The target is a C_GCAxxG_C_C family protein from Rhodospirillales, possibly one domain of the full protein, and the binder is a helical minibinder of 63 residues.

Target: MSERIETAIEIFGPENCNCSQAVAVAFGEDVGMEKPMAMDVARGFGGGIGRFGLTCGAVTGALMILGLKVSKDEPDEKKAKAKAYEMAGEFRTKFEARHGTMECKSLVGIDLSTEEGKKLNDEKKITRTLCPDFVRTAAEILDDMV

Starting design: NFSRELERMSAAELRELIRELYIAKRRIKIELLLSGDDDPEAQAAIARLQEMIDQAQRALRRQ

Backbone model:
């Protein structure tokens, strides 16, 4: 049981931290990204990229970590790009194999970009209740890859 | 029993089962959250699904 997986879940708990920040902070140290930088870089990816219900923040946070791992391991730019895309594909396949989609709107069942969806989420705590599973899955996949 | 069924499943079958269990759990959790009601049957179903996921994941790791 990886300490990084539990750290991602704990970080996601505070209301100020989105799932992209949680994953990026939990794994950032191992790829040379300090916690303040991870918080800053990942900030806009919550709610499926700024609440538009697109790619899940746990996925985008993981992809940031994978990009840094590739840069650390592979100095040749052409090989680094190819490796990053290969790892992104592996991550996608594993995440979708568990949850069926990477799309935030589909995963949480509401449209956070609308006033109704935002209000419903605030009242019912939908993302805070559902998204820990996605953060955990992303962290588990990363734990095997990083 | 469920544990015995898991032992007979291939890795591909276990991955599909785990996917189905996660989707089922998520669906019940969404319905529970939107209703706003205290629903002990739904909560018990969520807990049972989580236990089944844990068992299936352990079986997959042993492959």
């Amino acid at each position: 049981m990886s300490e990084r997986i539990e750290t991602a879940i704990e970080i996601f708990g505070p209301e100020n931290c989105n799932c992209s920040q949680a994953v990026a902070v939990a794994f950032g140290e191992d790829v040379g990204m300090e916690k303040p930088m991870a918080m800053d870089v990942a900030r806009g990816f919550g709610g499926g990229i700024g609440r538009f219900g697109l790619t899940c923040g746990a996925v985008t946070g993981a992809l940031m970590i994978l990009g840094l791992k590739v840069s650390k391991d592979e100095p040749d730019e052409k090989k680094a790009k190819a490796k990053a895309y290969e790892m992104a594909g592996e991550f996608r396949t594993k995440f979708e194999a568990r949850h069926g989609t990477m799309e935030c709107k589909s995963l949480v069942g509401i449209d956070l970009s609308t006033e109704e969806g935002k209000k419903l989420n605030d009242e019912k705590k939908i993302t805070r209740t559902l998204c820990p599973d996605f953060v955990r899955t992303a962290a588990e996949i990363l734990d095997d890859m990083v | 029993n469920f544990s015995r069924e898991l032992e007979r499943m291939s890795a591909a079958e276990l991955r599909e089962l785990i996917r189905e269990l996660y989707i089922a759990k998520r669906r019940i959790k969404i319905e529970l959250l939107l209703s706003g009601d205290d629903d002990p049957e739904a909560q018990a179903a969520i807990a049972r699904l989580q236990e089944m996921i844990d068992q299936a994941q352990r079986a997959l790791r042993r492959q």

Structures and changes in binding are all predicted here, and none is measured.

The binder lays its second helix across a largely helical site. At one end, binder R19 rests against target A97 and R98, and binder Y22 against R98, H99 and D133. In the middle, binder R26 reaches the target's backbone at H99 and L107, while binder K25 and K29 form salt bridges with D133. At the other end, binder I30, L33 and L34 cover a patch made of target V108, L120, I126, T129 and L130. Each variant changes the binder and is compared with the parent, the best design up to that point.

## Variant 1: R26F

What R26F does to predicted binding is weaken it greatly. The arginine donates hydrogen bonds to the backbone of target H99 and L107 and lies against L107 and F134. With phenylalanine, no reliable binding arrangement emerges. A rigid ring with no donor group probably cannot stand in for a long side chain with a polar tip. The parent stays.

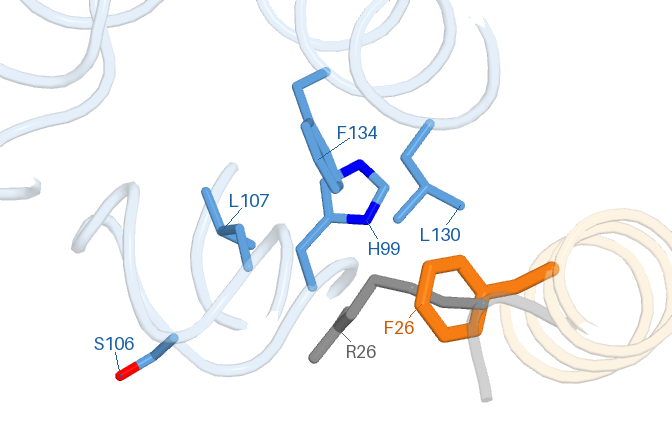
R26F beside target H99, L107 and F134, with the old side chain gray, the new one orange and target residues blue. These views use one predicted model apiece and draw its polar contacts as dashes; the text goes by what most predictions agree on, which may be fewer bonds.

## Variant 2: Y22N

Next to the parent, the Y22N variant is predicted to bind worse. Asparagine still touches target R98 and H99 and adds a hydrogen bond to the R98 backbone, but it loses D133. The new bond apparently does not repay the loss of tyrosine's broad ring, and Y22 is kept.

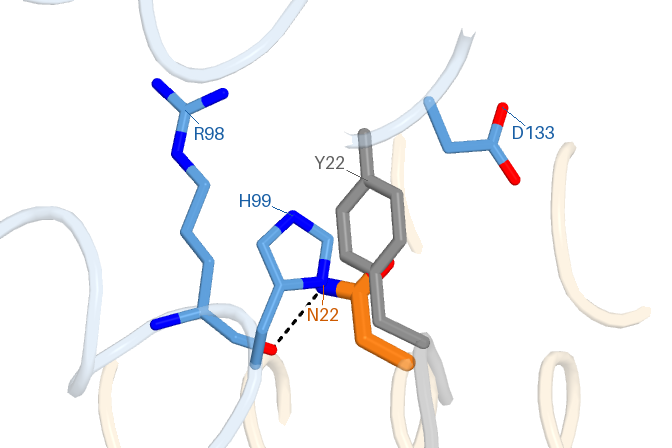
Y22N with target R98, H99 and D133.

## Variant 3: S35Q

Introduced into the parent, S35Q produces no net change in computed binding. Although it sits on the binding helix, neither serine nor glutamine makes lasting contact with the target, which likely explains the indifference. The change is not kept.

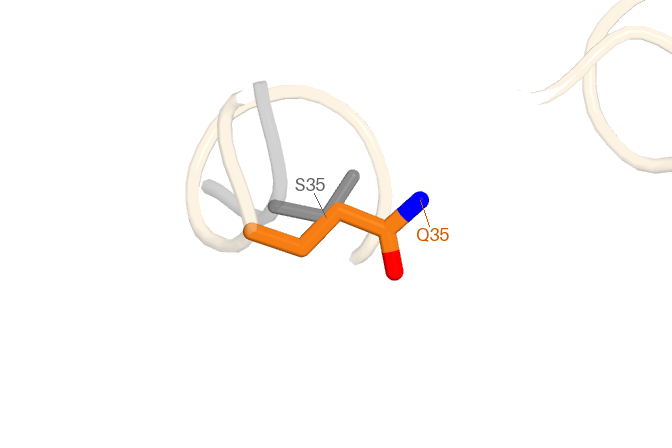
S35Q, with no target residue near enough to draw.

## Variant 4: Q43R

With Q43R installed, the design is expected to bind about as well as before. This position in the third helix has no stable contact with the target before or after, so the added charge has no evident partner. The parent stands.

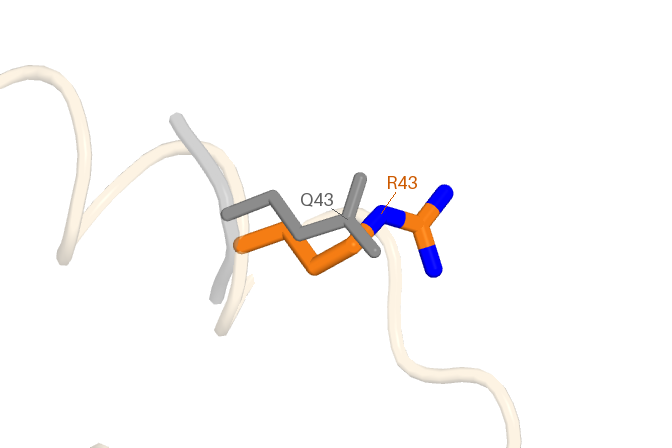
Q43R, with no target residue within drawing range.

## Variant 5: K29Q

What K29Q does to modelled binding is strengthen it. The lysine has a salt bridge with target D133, a hydrogen bond to the T129 backbone and contact with L130. Glutamine keeps only the L130 contact, and binder L33 loses its own contact with L130. These losses do not explain the gain. One possibility is that a neutral side chain is easier to bury beside a leucine, while binder K25 still pairs with D133. This variant becomes the parent.

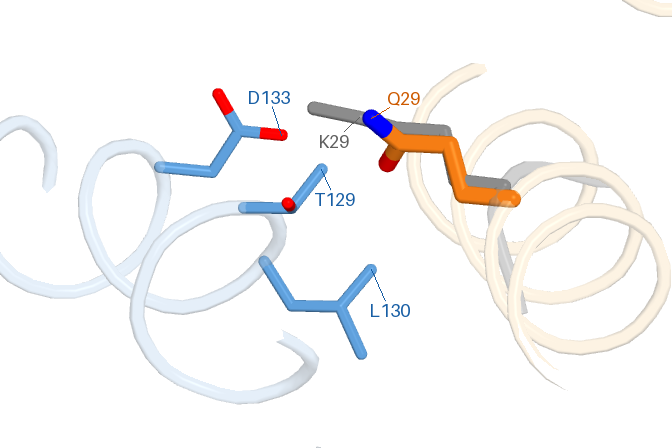
K29Q with target T129, L130 and D133.

## Variant 6: R19K and Q57R

Next to the parent, the variant with R19K and Q57R binds about equally well in the prediction. Lysine at 19 keeps the contacts with target A97 and R98. In the third helix, Q57 only grazes target R98 and E140, whereas arginine forms a salt bridge with E140 but brings its positive charge close to R98. Attraction and repulsion may cancel. Neither change is kept.

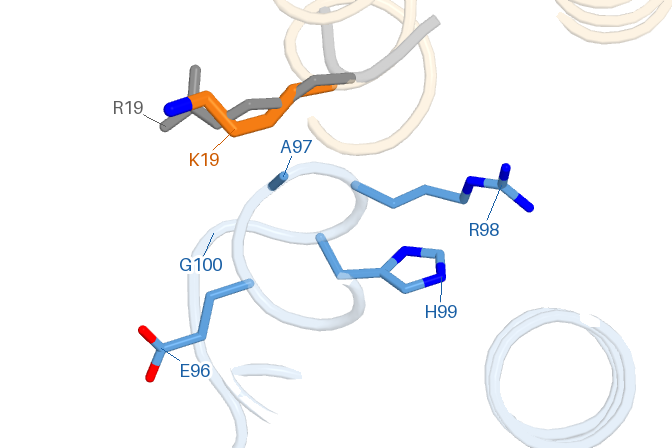
R19K with target A97, R98 and their neighbors.

## Variant 7: R26N

Introduced into the parent, R26N produces a predicted loss in binding. Asparagine keeps the hydrogen bond to the target's L107 backbone, but gives up the one to H99 and the packing against L107 and F134. Elsewhere, binder I30 gains contact with target G109, and binder L33 regains L130. A short polar side chain seems to do only part of arginine's job, so R26 stays.

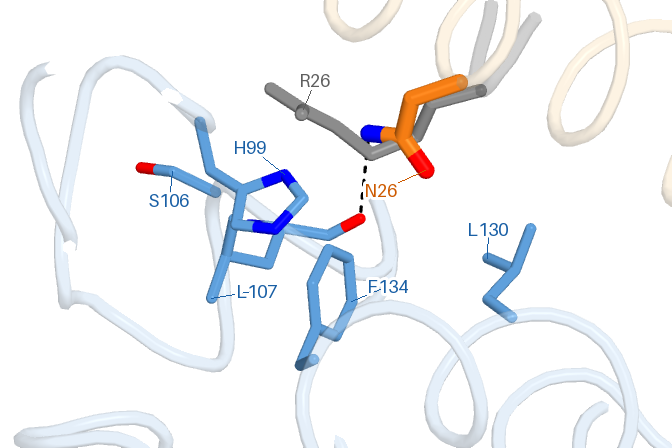
R26N with target H99, L107 and F134.

## Variant 8: L34V

With L34V installed, the design should prove an equivalent binder, according to the prediction. Leucine rests against target L120, while the shorter valine only brushes L120, K124 and I126. This suggests that leucine's snug contact at the end of the interface contributes little. The parent is retained.

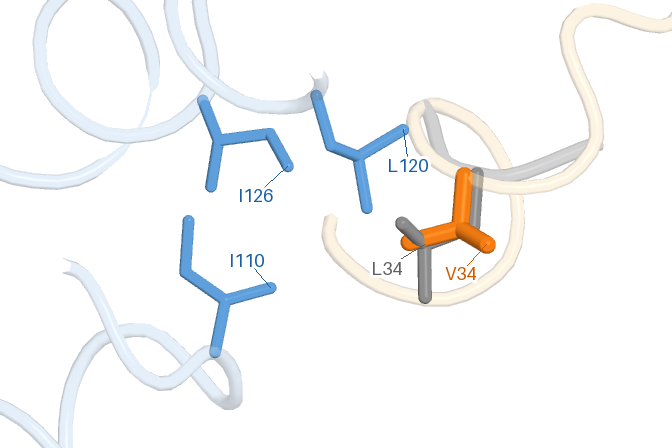
L34V with target I110, L120 and I126.

## Variant 9: K25R and L33N

What K25R and L33N together do to predicted binding is weaken it. Arginine at 25 preserves the salt bridge with target D133. Asparagine at 33 still touches T129 and forms hydrogen bonds with it and with the backbone of K124 and K125, but loses leucine's contact with I126. Binder Q29 and L34 pick up target T129 and I126, respectively. Trading a hydrophobic side chain for a polar one is a plausible cause, though the two changes are not tested apart. Both are dropped.

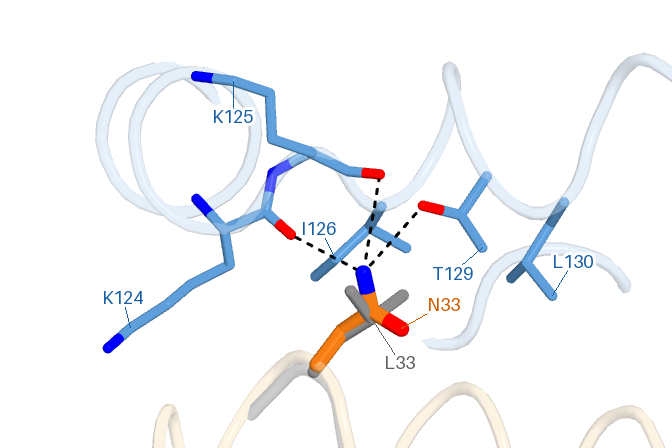
L33N with target K124, K125, I126 and T129.

## Variant 10: R15E

Next to the parent, the R15E variant is computed to bind better. Arginine, early in the second helix, makes only glancing contact with target A97. Glutamate forms a salt bridge with target R98, and binder I18 now settles against R98 too. Reversing the charge probably suits a spot facing a positive target residue. R15E joins K29Q in the new parent.

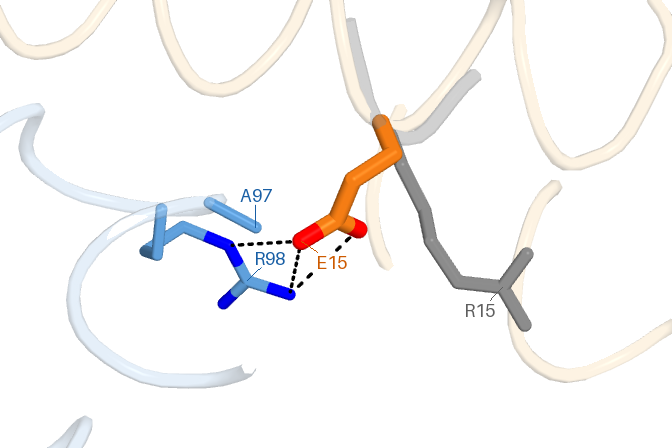
R15E with target A97 and R98.

## Variant 11: R19K

Introduced alone into the new parent, R19K leaves predicted binding about where it was. Here the arginine donates a hydrogen bond to the target's A97 backbone. Lysine loses that bond, keeps the contacts with A97 and R98, and adds G100. Either long side chain appears adequate, and R19 stays.

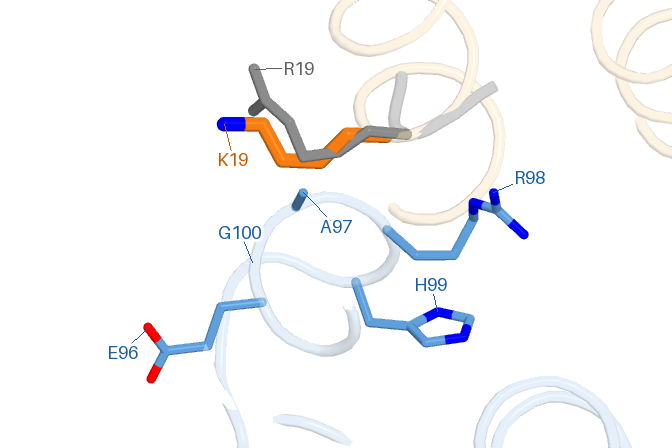
R19K with target A97, R98 and G100.

## Variant 12: E16R

With E16R installed, the design is expected to be an equivalent binder. Although it adjoins position 15, position 16 has no persistent target contact with either side chain, which is presumably why this charge reversal matters so little. It is not carried forward.

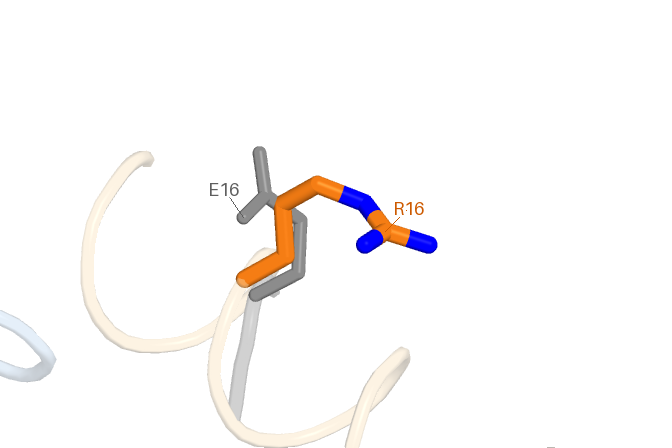
E16R, with no target residue close enough to show.

## Variant 13: I18A and R26I

What I18A and R26I together do to modelled binding is weaken it sharply. In the parent, I18 touches target R98, while R26 bonds to the H99 backbone and lies against L107 and F134. The variant yields no trustworthy complex. Losing R26 is the likelier cause, given the earlier changes there, but I18A may contribute. The parent stays.

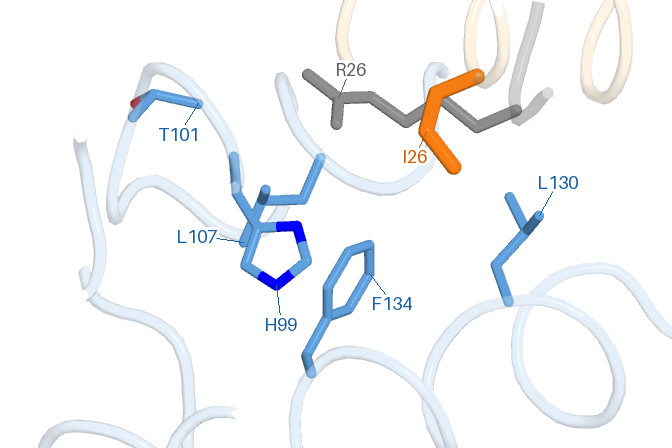
R26I with target H99, L107 and F134.

## Variant 14: Y22L

Next to the parent, the Y22L variant is predicted to bind far worse. Tyrosine spans target R98, H99 and D133, and with leucine the binder cannot be placed with any certainty. Hydrophobicity alone seems insufficient among these polar residues, which may prefer a flat ring with a hydroxyl. Y22 is kept.

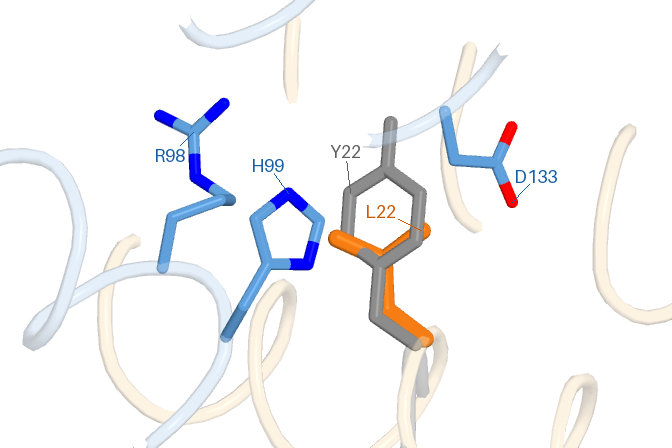
Y22L, laid onto the earlier design's pose, with target R98, H99 and D133.

## Variant 15: Y22T

Introduced into the parent, Y22T produces a loss in computed binding. Threonine only skims target R98 and H99 and misses D133, and binder R19 loses its contact with R98. Binder I23, I30 and L33 gain contacts with target H99, G109 and L130, respectively, without making up the difference. A hydroxyl without tyrosine's reach appears inadequate, and the change is dropped.

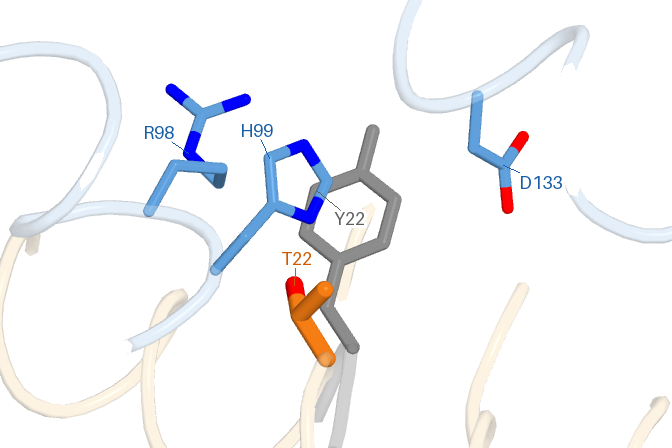
Y22T with target R98, H99 and D133.

## Variant 16: L34K and Q57M

With L34K and Q57M installed, the design is predicted to be a superior binder. Lysine at 34 keeps leucine's contact with target L120 and adds a hydrogen bond to the G109 backbone. Methionine at 57 lies against target R98, which glutamine only grazed, and brings no like charge. Either change or both could account for the gain, and both are kept.

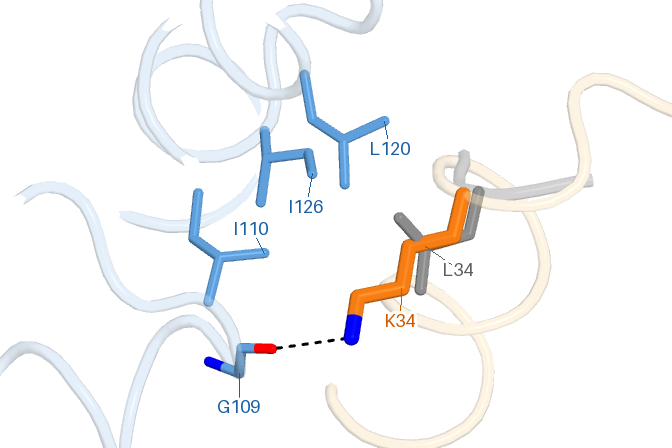
L34K with target G109, I110, L120 and I126.

## The final design

The best design overall carries R15E, K29Q, L34K and Q57M. It is predicted to bind far better than the start, with a confidently modelled interface. In this complex binder R61 forms a salt bridge with target E140, while the earlier bridge from binder E15 to target R98 is not among the contacts seen.

Final design: NFSRELERMSAAELEELIRELYIAKRRIQIELLKSGDDDPEAQAAIARLQEMIDQAMRALRRQ

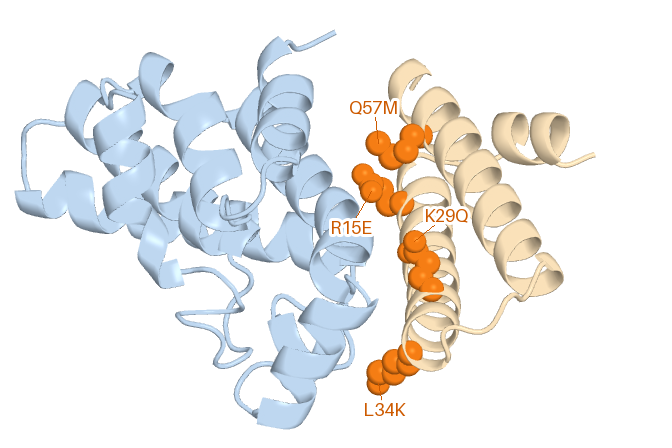
The final complex, with the target pale blue, the binder pale orange and the side chains that differ from the start as orange spheres.

## What this target wants

The predictions favor an interface centered on binder Y22 and R26. Position 22 seems to need tyrosine's size and polarity to span target R98, H99 and D133. Position 26 seems to need arginine's reach, to bond to the H99 backbone while lying against L107 and F134. Smaller or purely nonpolar replacements at either position are best avoided.

Around target R98, the predictions favor glutamate over arginine at binder position 15 and accept arginine or lysine at 19. The best design has a positive residue at 25 facing target D133, but neutral glutamine is preferred to lysine at 29. It keeps hydrophobic I30 and L33 over the target's nonpolar patch, where a polar residue at 33 is suspect. Lysine at 34 and methionine at 57 are favored as a pair. The changes at 16, 35 and 43, which lack target contact, offer no predicted gain.